# Tuning a minibinder against glucose-1-phosphate thymidylyltransferase

The target was glucose-1-phosphate thymidylyltransferase from Nocardia.

Target sequence: MRPSVVGNKHLIPVGGRPLADYGLELLMCCGIERLSAVVGPGDIDHFRRLFDCVAPEISVDYVVQPHPLGTADALQRCADSVEVPYVATLWGDNLFEFAPVETVRRFVADPAPCMITVAESGTPQHFSTVAIDGGGVTAITDKPAHPTTNTVCAGLMLFDADALFRSVHQVDQNARGEREAMDAVRGFLRAGELSFDRLTGRWFDAAVSPAFLREAELFALRRGFNHPPSESQETSSWTSPTRPRQFGSTSTRHGVAS

Starting binder sequence: MTREEMAELFREFLRELREQGFEEGVDILEELFEEVMENPENPELRELFLFQLKAWKSFIKRYPELFDEEQAEYALEVLEELIKEFEEEEEE

Computed backbone of the complex, before any changes:
């Protein structure tokens, strides 16, 4: 679940579909049945109409962030609506060639307090870079002016729910008065509680610039998004969201910022 | 349609979308339009603008529940005219 606060940039269409629809579809492919959507004031009606239209079977809790107080604040406001052991967070402007079903399966099979996903970027200065050495994350640096790696944090992250909400509660405001979820992620790194998984295929942050939007539009025409992983074209064992232990086989699961 | 008439039609369309709550998507589309009009010889800007017009047309057709019915019909007419205009220029 990636809370996204205020504004409707996630209603921007790519290939004729709003970004939020792609995000919802991705989470559904990963077996998520319940969504906490963090929205700004006045945005609830648009997102409710969209989600009721495209996925009426998904239970959505709408949580209003009244001001742009940061992504950690947005996550903290979801705490009361989350009663499952694991949470997925998704940045609503992210697009994925393949739905990351295997990443979610690996997380549920061997949970860590926090698992990030990483991708390769030709312009890492626009993102949080992720330094990896010896198979582990060693540093996460926000928008470095002089990146030392092309590996960046993508918008899908997985958490132990109790660990997440305890961590975001402790995040301090930055100079802009915002509390950022990446500071919680760095807290997990410092505690030795952070794992990562590498995304396969293409990854896009479509709302960052005209160049990124153009790339996403071309890819939408040629290929599209949220394809099953190559392995799951064989109808792999990751086909049922009702399997025990998967994101609250107790019937309440969480994911997603839109 | 003249270039001035097309621009006025497009700006009215954008205003309607903003009033319906699509402010950030509209801001992107408006900025791109102004860049295209200021740089008519740039094929990459024209291509992206055309992609966005087609994306919005498909969005409105596929998700009518997000739009007022009369405004959606108007928006589709405007988008069809703009797409036609830009495709004719691109075929040169």
């Amino acid at each position: 679940m990636r809370p996204s606060v205020v504004g409707n940039k996630h209603l921007i269409p790519v290939g004729g579909r709003p970004l939020a629809d792609y995000g919802l579809e991705l989470l559904m492919c990963c077996g998520i049945e319940r969504l906490s959507a963090v929205v700004g004031p006045g945005d609830i009606d648009h997102f409710r109409r969209l989600f009721d239209c495209v996925a009426p079977e998904i239970s959505v809790d709408y949580v209003v962030q009244p001001h742009p107080l940061g992504t950690a604040d947005a996550l903290q406001r979801c705490a009361d609506s989350v009663e499952v052991p694991y949470v997925a967070t998704l940045w609503g402007d992210n697009l994925f060639e393949f739905a990351p079903v295997e990443t979610v399966r690996r997380f549920v099979a061997d949970p860590a307090p926090c698992m990030i996903t990483v991708a390769e970027s030709g312009t890492p200065q626009h993102f949080s870079t992720v330094a990896i050495d010896g198979g582990g994350v060693t540093a996460i640096t926000d928008k470095p002016a002089h990146p030392t790696t092309n590996t960046v944090c993508a918008g899908l992250m997985l958490f132990d729910a109790d660990a997440l909400f305890r961590s975001v509660h402790q995040v301090d405001q930055n100079a802009r008065g915002e509390r950022e979820a990446m500071d919680a992620v760095r807290g997990f790194l410092r505690a030795g509680e952070l794992s990562f998984d590498r995304l396969t295929g293409r990854w896009f942050d479509a709302a960052v610039s005209p160049a990124f939007l153009r790339e996403a539009e071309l890819f939408a025409l040629r290929r599209g998004f949220n394809h099953p992983p190559s392995e799951s074209q064989e109808t792999s064992s990751w086909t049922s969201p009702t399997r025990p232990r998967q994101f609250g086989s107790t019937s309440t699961r969480h994911g997603v910022a839109s | 349609m003249t270039r001035e008439e097309m621009a006025e039609l497009f700006r009215e369309f954008l205003r309607e979308l903003r009033e319906q709550g699509f402010e950030e998507g509209v801001d992107i589309l408006e900025e791109l339009f102004e860049e295209v009009m200021e740089n008519p010889e740039n094929p990459e800007l024209r291509e992206l603008f055309l992609f966005q017009l087609k994306a919005w047309k498909s969005f409105i057709k596929r998700y009518p529940e997000l739009f007022d019915e009369e405004q959606a019909e108007y928006a589709l007419e405007v988008l069809e005219e703009l797409i036609k205009e830009f495709e004719e220029e691109e075929e040169e």

All structures and binding effects described here were predicted by computation, and none was measured.

## The binder's first loop and second helix

Round 1 made the change p.Phe22Arg in the starting design, which served as the first baseline. This loop phenylalanine had rested against the target's Leu11 and His46. The result was a large predicted loss, and the change was dropped. The variant could not be placed reliably on the target, so its contacts were unknown. A flexible, charged arginine was probably a poor substitute for a ring covering nonpolar surface.

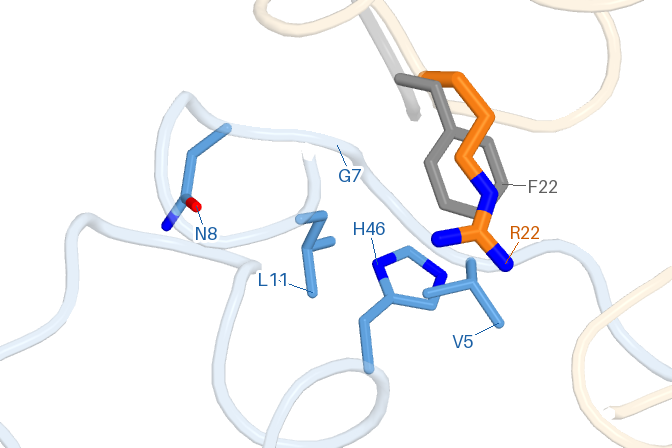
The change p.Phe22Arg, with the old side chain in gray, the new one in orange, and target residues, including Leu11 and His46, in blue. Here and below, any dashes link polar atoms that lie close in one sampled model; the text counts only contacts that most of the models share.

Round 2 tried p.Gly25Trp in helix 2, where glycine had only grazed the target's Asn8 and Ile12. This variant was expected to be a weaker binder, so the baseline stood. Tryptophan reached the target's Ile12, Pro13 and Leu213, but the binder shifted. It gained contacts farther along helix 2 while losing backbone hydrogen bonds to the target's His46 and Asn8, and its Phe22 left target Leu11. The bulky ring seemed to fit only by displacing the neighboring loop.

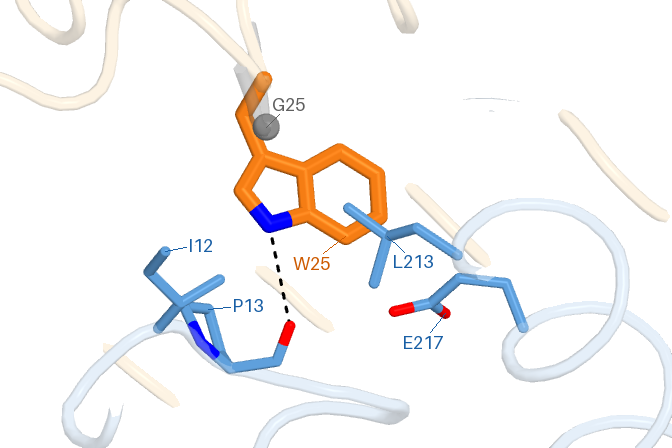
The change p.Gly25Trp near target Ile12, Pro13 and Leu213, with the old binder laid onto the new pose.

In round 3, p.Glu24Asp shortened a helix 2 residue that had touched the target's Asn8 and Lys9 and formed hydrogen bonds with both. It brought a predicted gain and became part of the baseline. Aspartate made the same contacts, so these did not explain the gain, although a shorter side chain generally gives up less freedom when held in place.

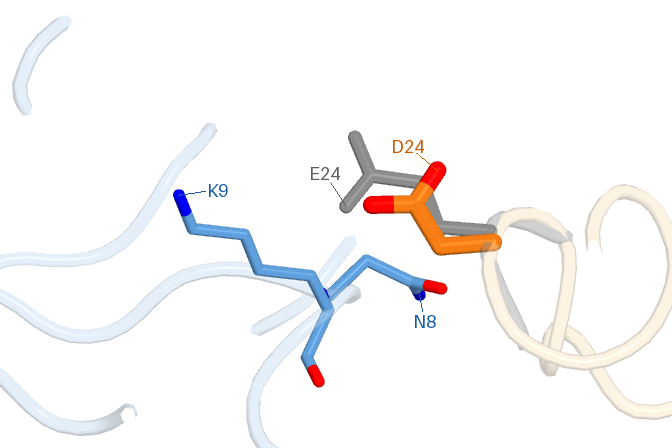
The change p.Glu24Asp beside target Asn8 and Lys9, with the old binder laid onto the new pose.

## Contacts from the first and third helices and nearby loops

Round 4 introduced p.Gln20Leu in helix 1, where glutamine had used its backbone to form a hydrogen bond with the target's His46. The change was expected to reduce affinity and was not kept. Leucine preserved that bond, while elsewhere the binder's Tyr63 lost its packing against target Asp21. No clear local cause emerged.

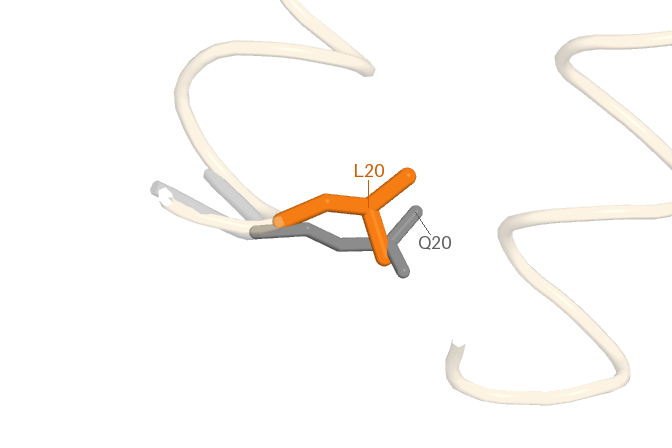
The change p.Gln20Leu, with no target residue close enough to be drawn.

Round 5 added a hydroxyl through p.Phe59Tyr, on a helix 3 ring that had lain against the target's Pro13, Gly16 and Pro18. A predicted loss followed, and phenylalanine stayed. Tyrosine still met both prolines but no longer Gly16. The binder's Tyr63 traded packing against target Arg17 and Asp21 for Cys53, and its Asp24 lost a hydrogen bond to target Lys9, although its Leu66 gained one to target Arg49. Accommodating a polar group on this largely nonpolar patch may have unsettled the surrounding fit.

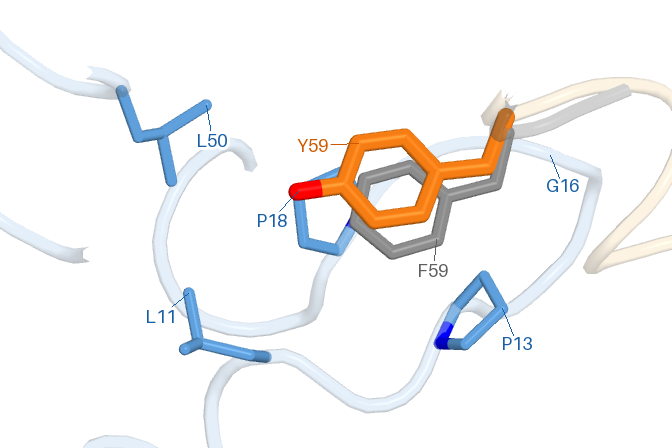
The change p.Phe59Tyr among target Leu11, Pro13, Gly16, Pro18 and Leu50.

Round 6 tested p.Gly21Arg in the first loop, where the glycine backbone had formed a hydrogen bond with the target's Asn8. The variant was expected to be a far weaker binder and was set aside. No trustworthy bound arrangement emerged. Glycine allows backbone angles that other residues resist, and this turn may have depended on them.

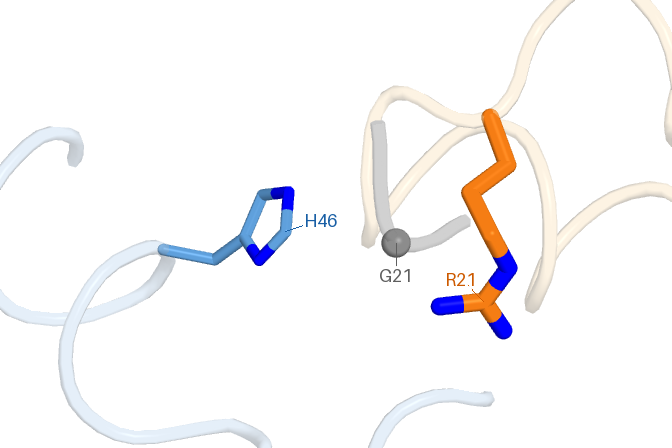
The change p.Gly21Arg near target His46, with the variant laid onto the earlier design's pose.

In round 7, p.Glu65Gln removed a charge from the loop after helix 3, where glutamate had leaned on the target's Cys53. Predicted affinity was essentially unchanged, and the baseline was retained. Glutamine made the same contact, suggesting that the charge mattered little there.

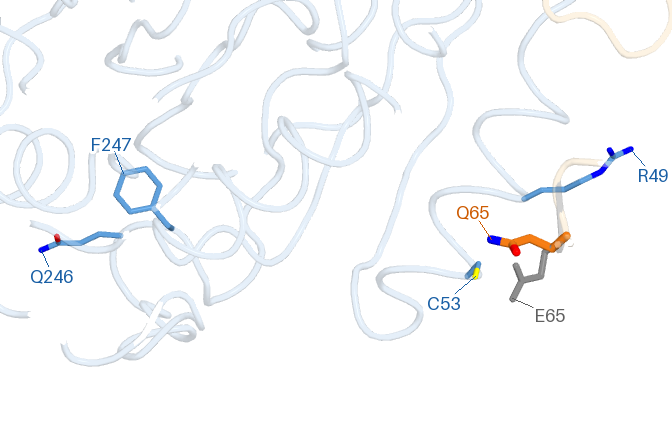
The change p.Glu65Gln with nearby target residues, including Arg49 and Cys53.

## Around the target's Ile12 to Gly16 loop and Asn8

Round 8 made the change p.Ser58Glu in helix 3, where serine had just brushed the target's Gly16. This was expected to enhance affinity, and Glu58 joined Asp24 in the baseline. Glutamate settled more fully against target Gly16. No salt bridge appeared, so its longer reach was a plausible reason for the gain.

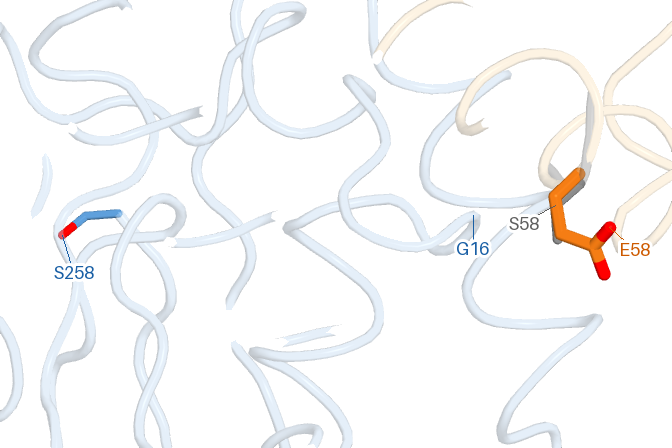
The change p.Ser58Glu with target Gly16 and Ser258.

Round 9 tried p.Ile28Asn in helix 2, replacing a side chain that had sat against the target's Ile12. The outcome was a predicted loss, so isoleucine remained. Asparagine instead met the target's Leu213 and Arg214 as the binder moved. The salt bridge to target Arg214 passed from the binder's Glu47 to its Glu35, and the hydrogen bond to target His46 disappeared. The hydrophobic pairing of two isoleucines had probably helped hold the helix in position.

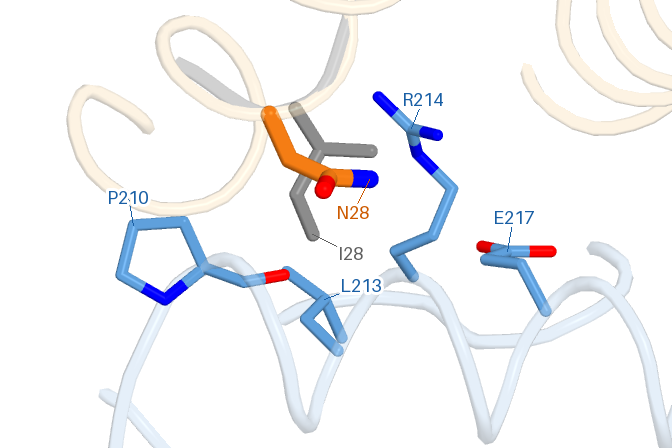
The change p.Ile28Asn near target Pro210, Leu213, Arg214 and Glu217, with the old binder laid onto the new pose.

Round 10 brought p.Glu23Thr to the start of helix 2, where glutamate had made a backbone hydrogen bond with the target's Asn8. The variant was expected to bind about as well as the baseline and was not adopted. Threonine kept that bond and added another to the same asparagine. The extra bond may merely have replaced one with water.

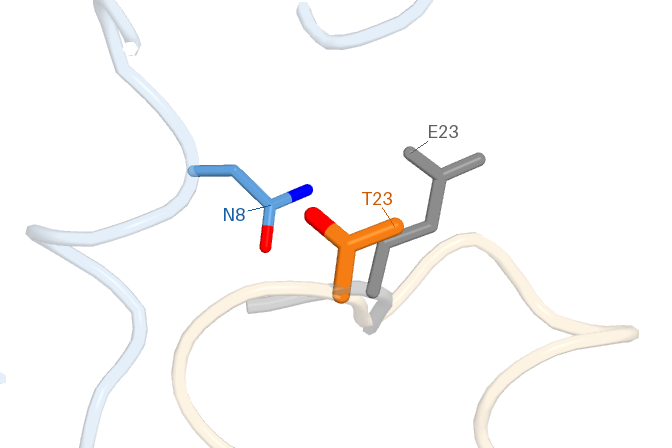
The change p.Glu23Thr beside target Asn8.

In round 11, p.Ala55Ser added a hydroxyl to a small helix 3 residue that had nestled against the target's Pro13. The variant was expected to be a stronger binder and became the baseline. Serine kept the proline contact and formed hydrogen bonds with the target's Glu217 and the backbone of its Gly15 and Gly16. The hydroxyl likely helped by linking polar groups on a target loop and helix while adding little bulk.

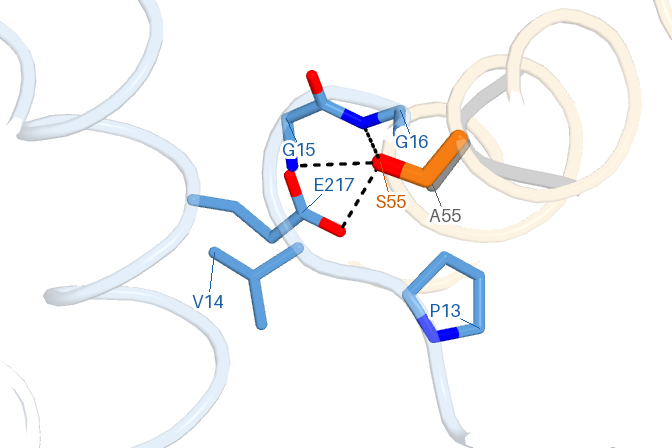
The change p.Ala55Ser among target Pro13, Val14, Gly15, Gly16 and Glu217.

## The edges near the target's His46, Arg214 and Pro210

Round 12 applied p.Gln20Leu to the baseline that now carried Ser55 and Glu58. The glutamine backbone had still been bonded to the target's His46. This time the prediction was neutral, and glutamine stayed. Leucine again kept the bond, while the binder's Arg62 lost its packing against target Arg17. The contacts did not explain the difference from round 4, but a bond made by the backbone would have little to gain from a new side chain.

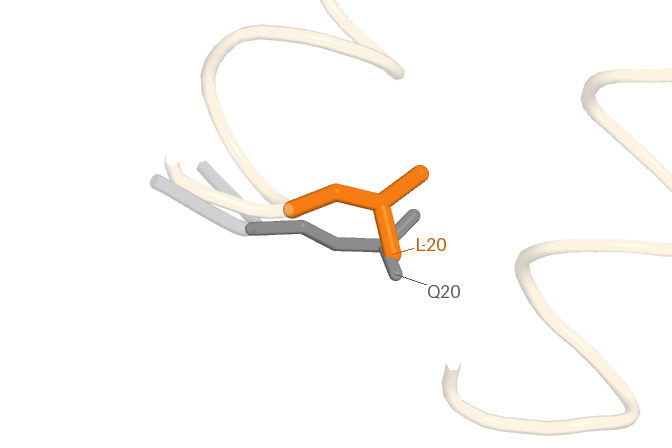
The change p.Gln20Leu in the updated baseline, with no target residue near enough to be shown.

Round 13 tested p.Glu44Asp in helix 3, where glutamate had lain alongside the target's Arg214. Neither a gain nor a loss was predicted, so the baseline held. Aspartate kept the contact and added a salt bridge. Because the binder's Glu47 already paired with that arginine, a second acidic partner perhaps offered little.

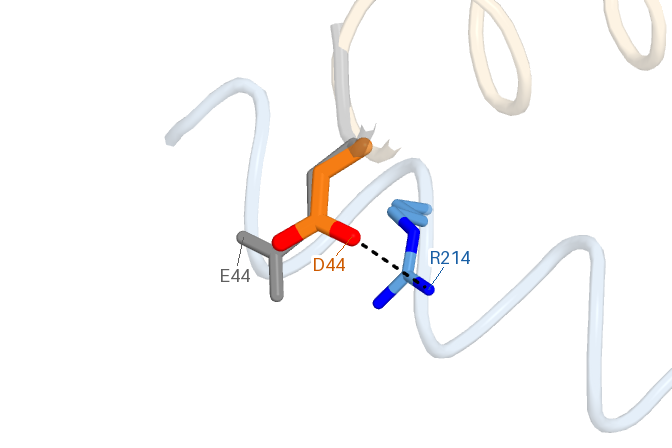
The change p.Glu44Asp next to target Arg214.

Round 14 introduced p.Glu31Met in helix 2, where glutamate had made no consistent contact with the target. Affinity was expected to stay much the same, and the change was left out. Methionine only skimmed the target's Pro210, probably burying too little surface to matter.

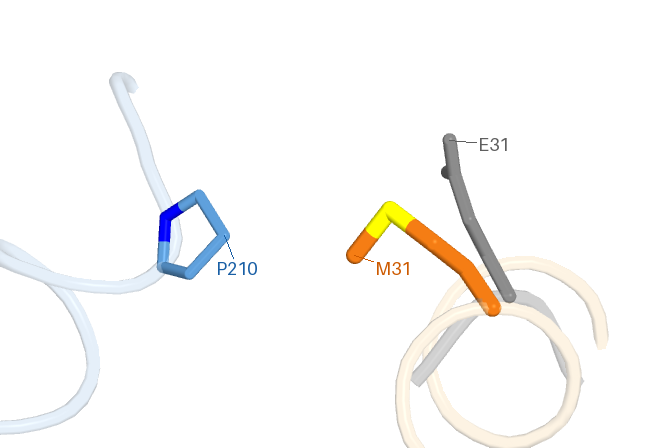
The change p.Glu31Met near target Pro210.

## The interface as a whole

The best design was the baseline from round 11, which combined p.Glu24Asp, p.Ala55Ser and p.Ser58Glu. It was expected to be a far stronger binder than the starting design.

Final binder sequence: MTREEMAELFREFLRELREQGFEDGVDILEELFEEVMENPENPELRELFLFQLKSWKEFIKRYPELFDEEQAEYALEVLEELIKEFEEEEEE

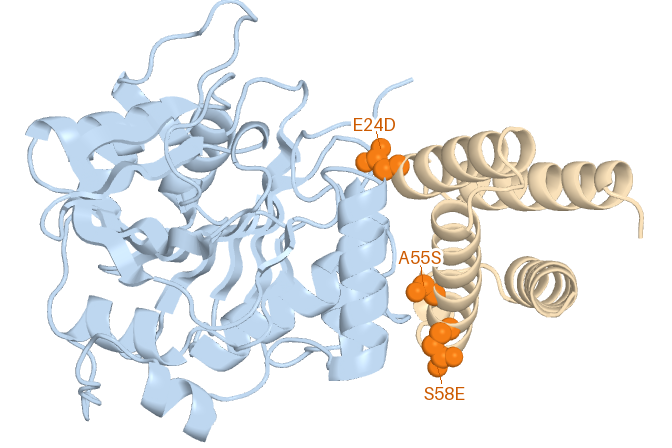
The final complex, with the target in pale blue, the binder in pale orange, and the side chains that differ from the start as orange spheres.

The predictions favored a binder that covered the target's loop from Leu11 to Pro18 with hydrophobic side chains. The binder's Phe22 met Leu11, its Ile28 met Ile12, and its Phe59 met both prolines, and each fared better than the more polar replacement tried. The predictions also favored a short acid at binder position 24 beside target Lys9, a small hydroxyl at 55 between that loop and target Glu217, and glutamate's reach at 58 toward target Gly16.

Other binder residues carried the modelled interface but were never varied. Leu48 and Phe51 covered the target helix around Arg214, Glu47 paired with that arginine, and Gln52 linked target Pro13 and Glu217 through hydrogen bonds. The binder's Trp56 also lay against that proline, while its Tyr63 and Leu66 covered target Leu50.

The predictions argued against large side chains in place of the binder's Gly21 and Gly25, and against new contacts that came with a shift away from existing ones. The changes tried at binder positions 20, 23, 31, 44 and 65 offered no predicted gain, even when they added a hydrogen bond or salt bridge.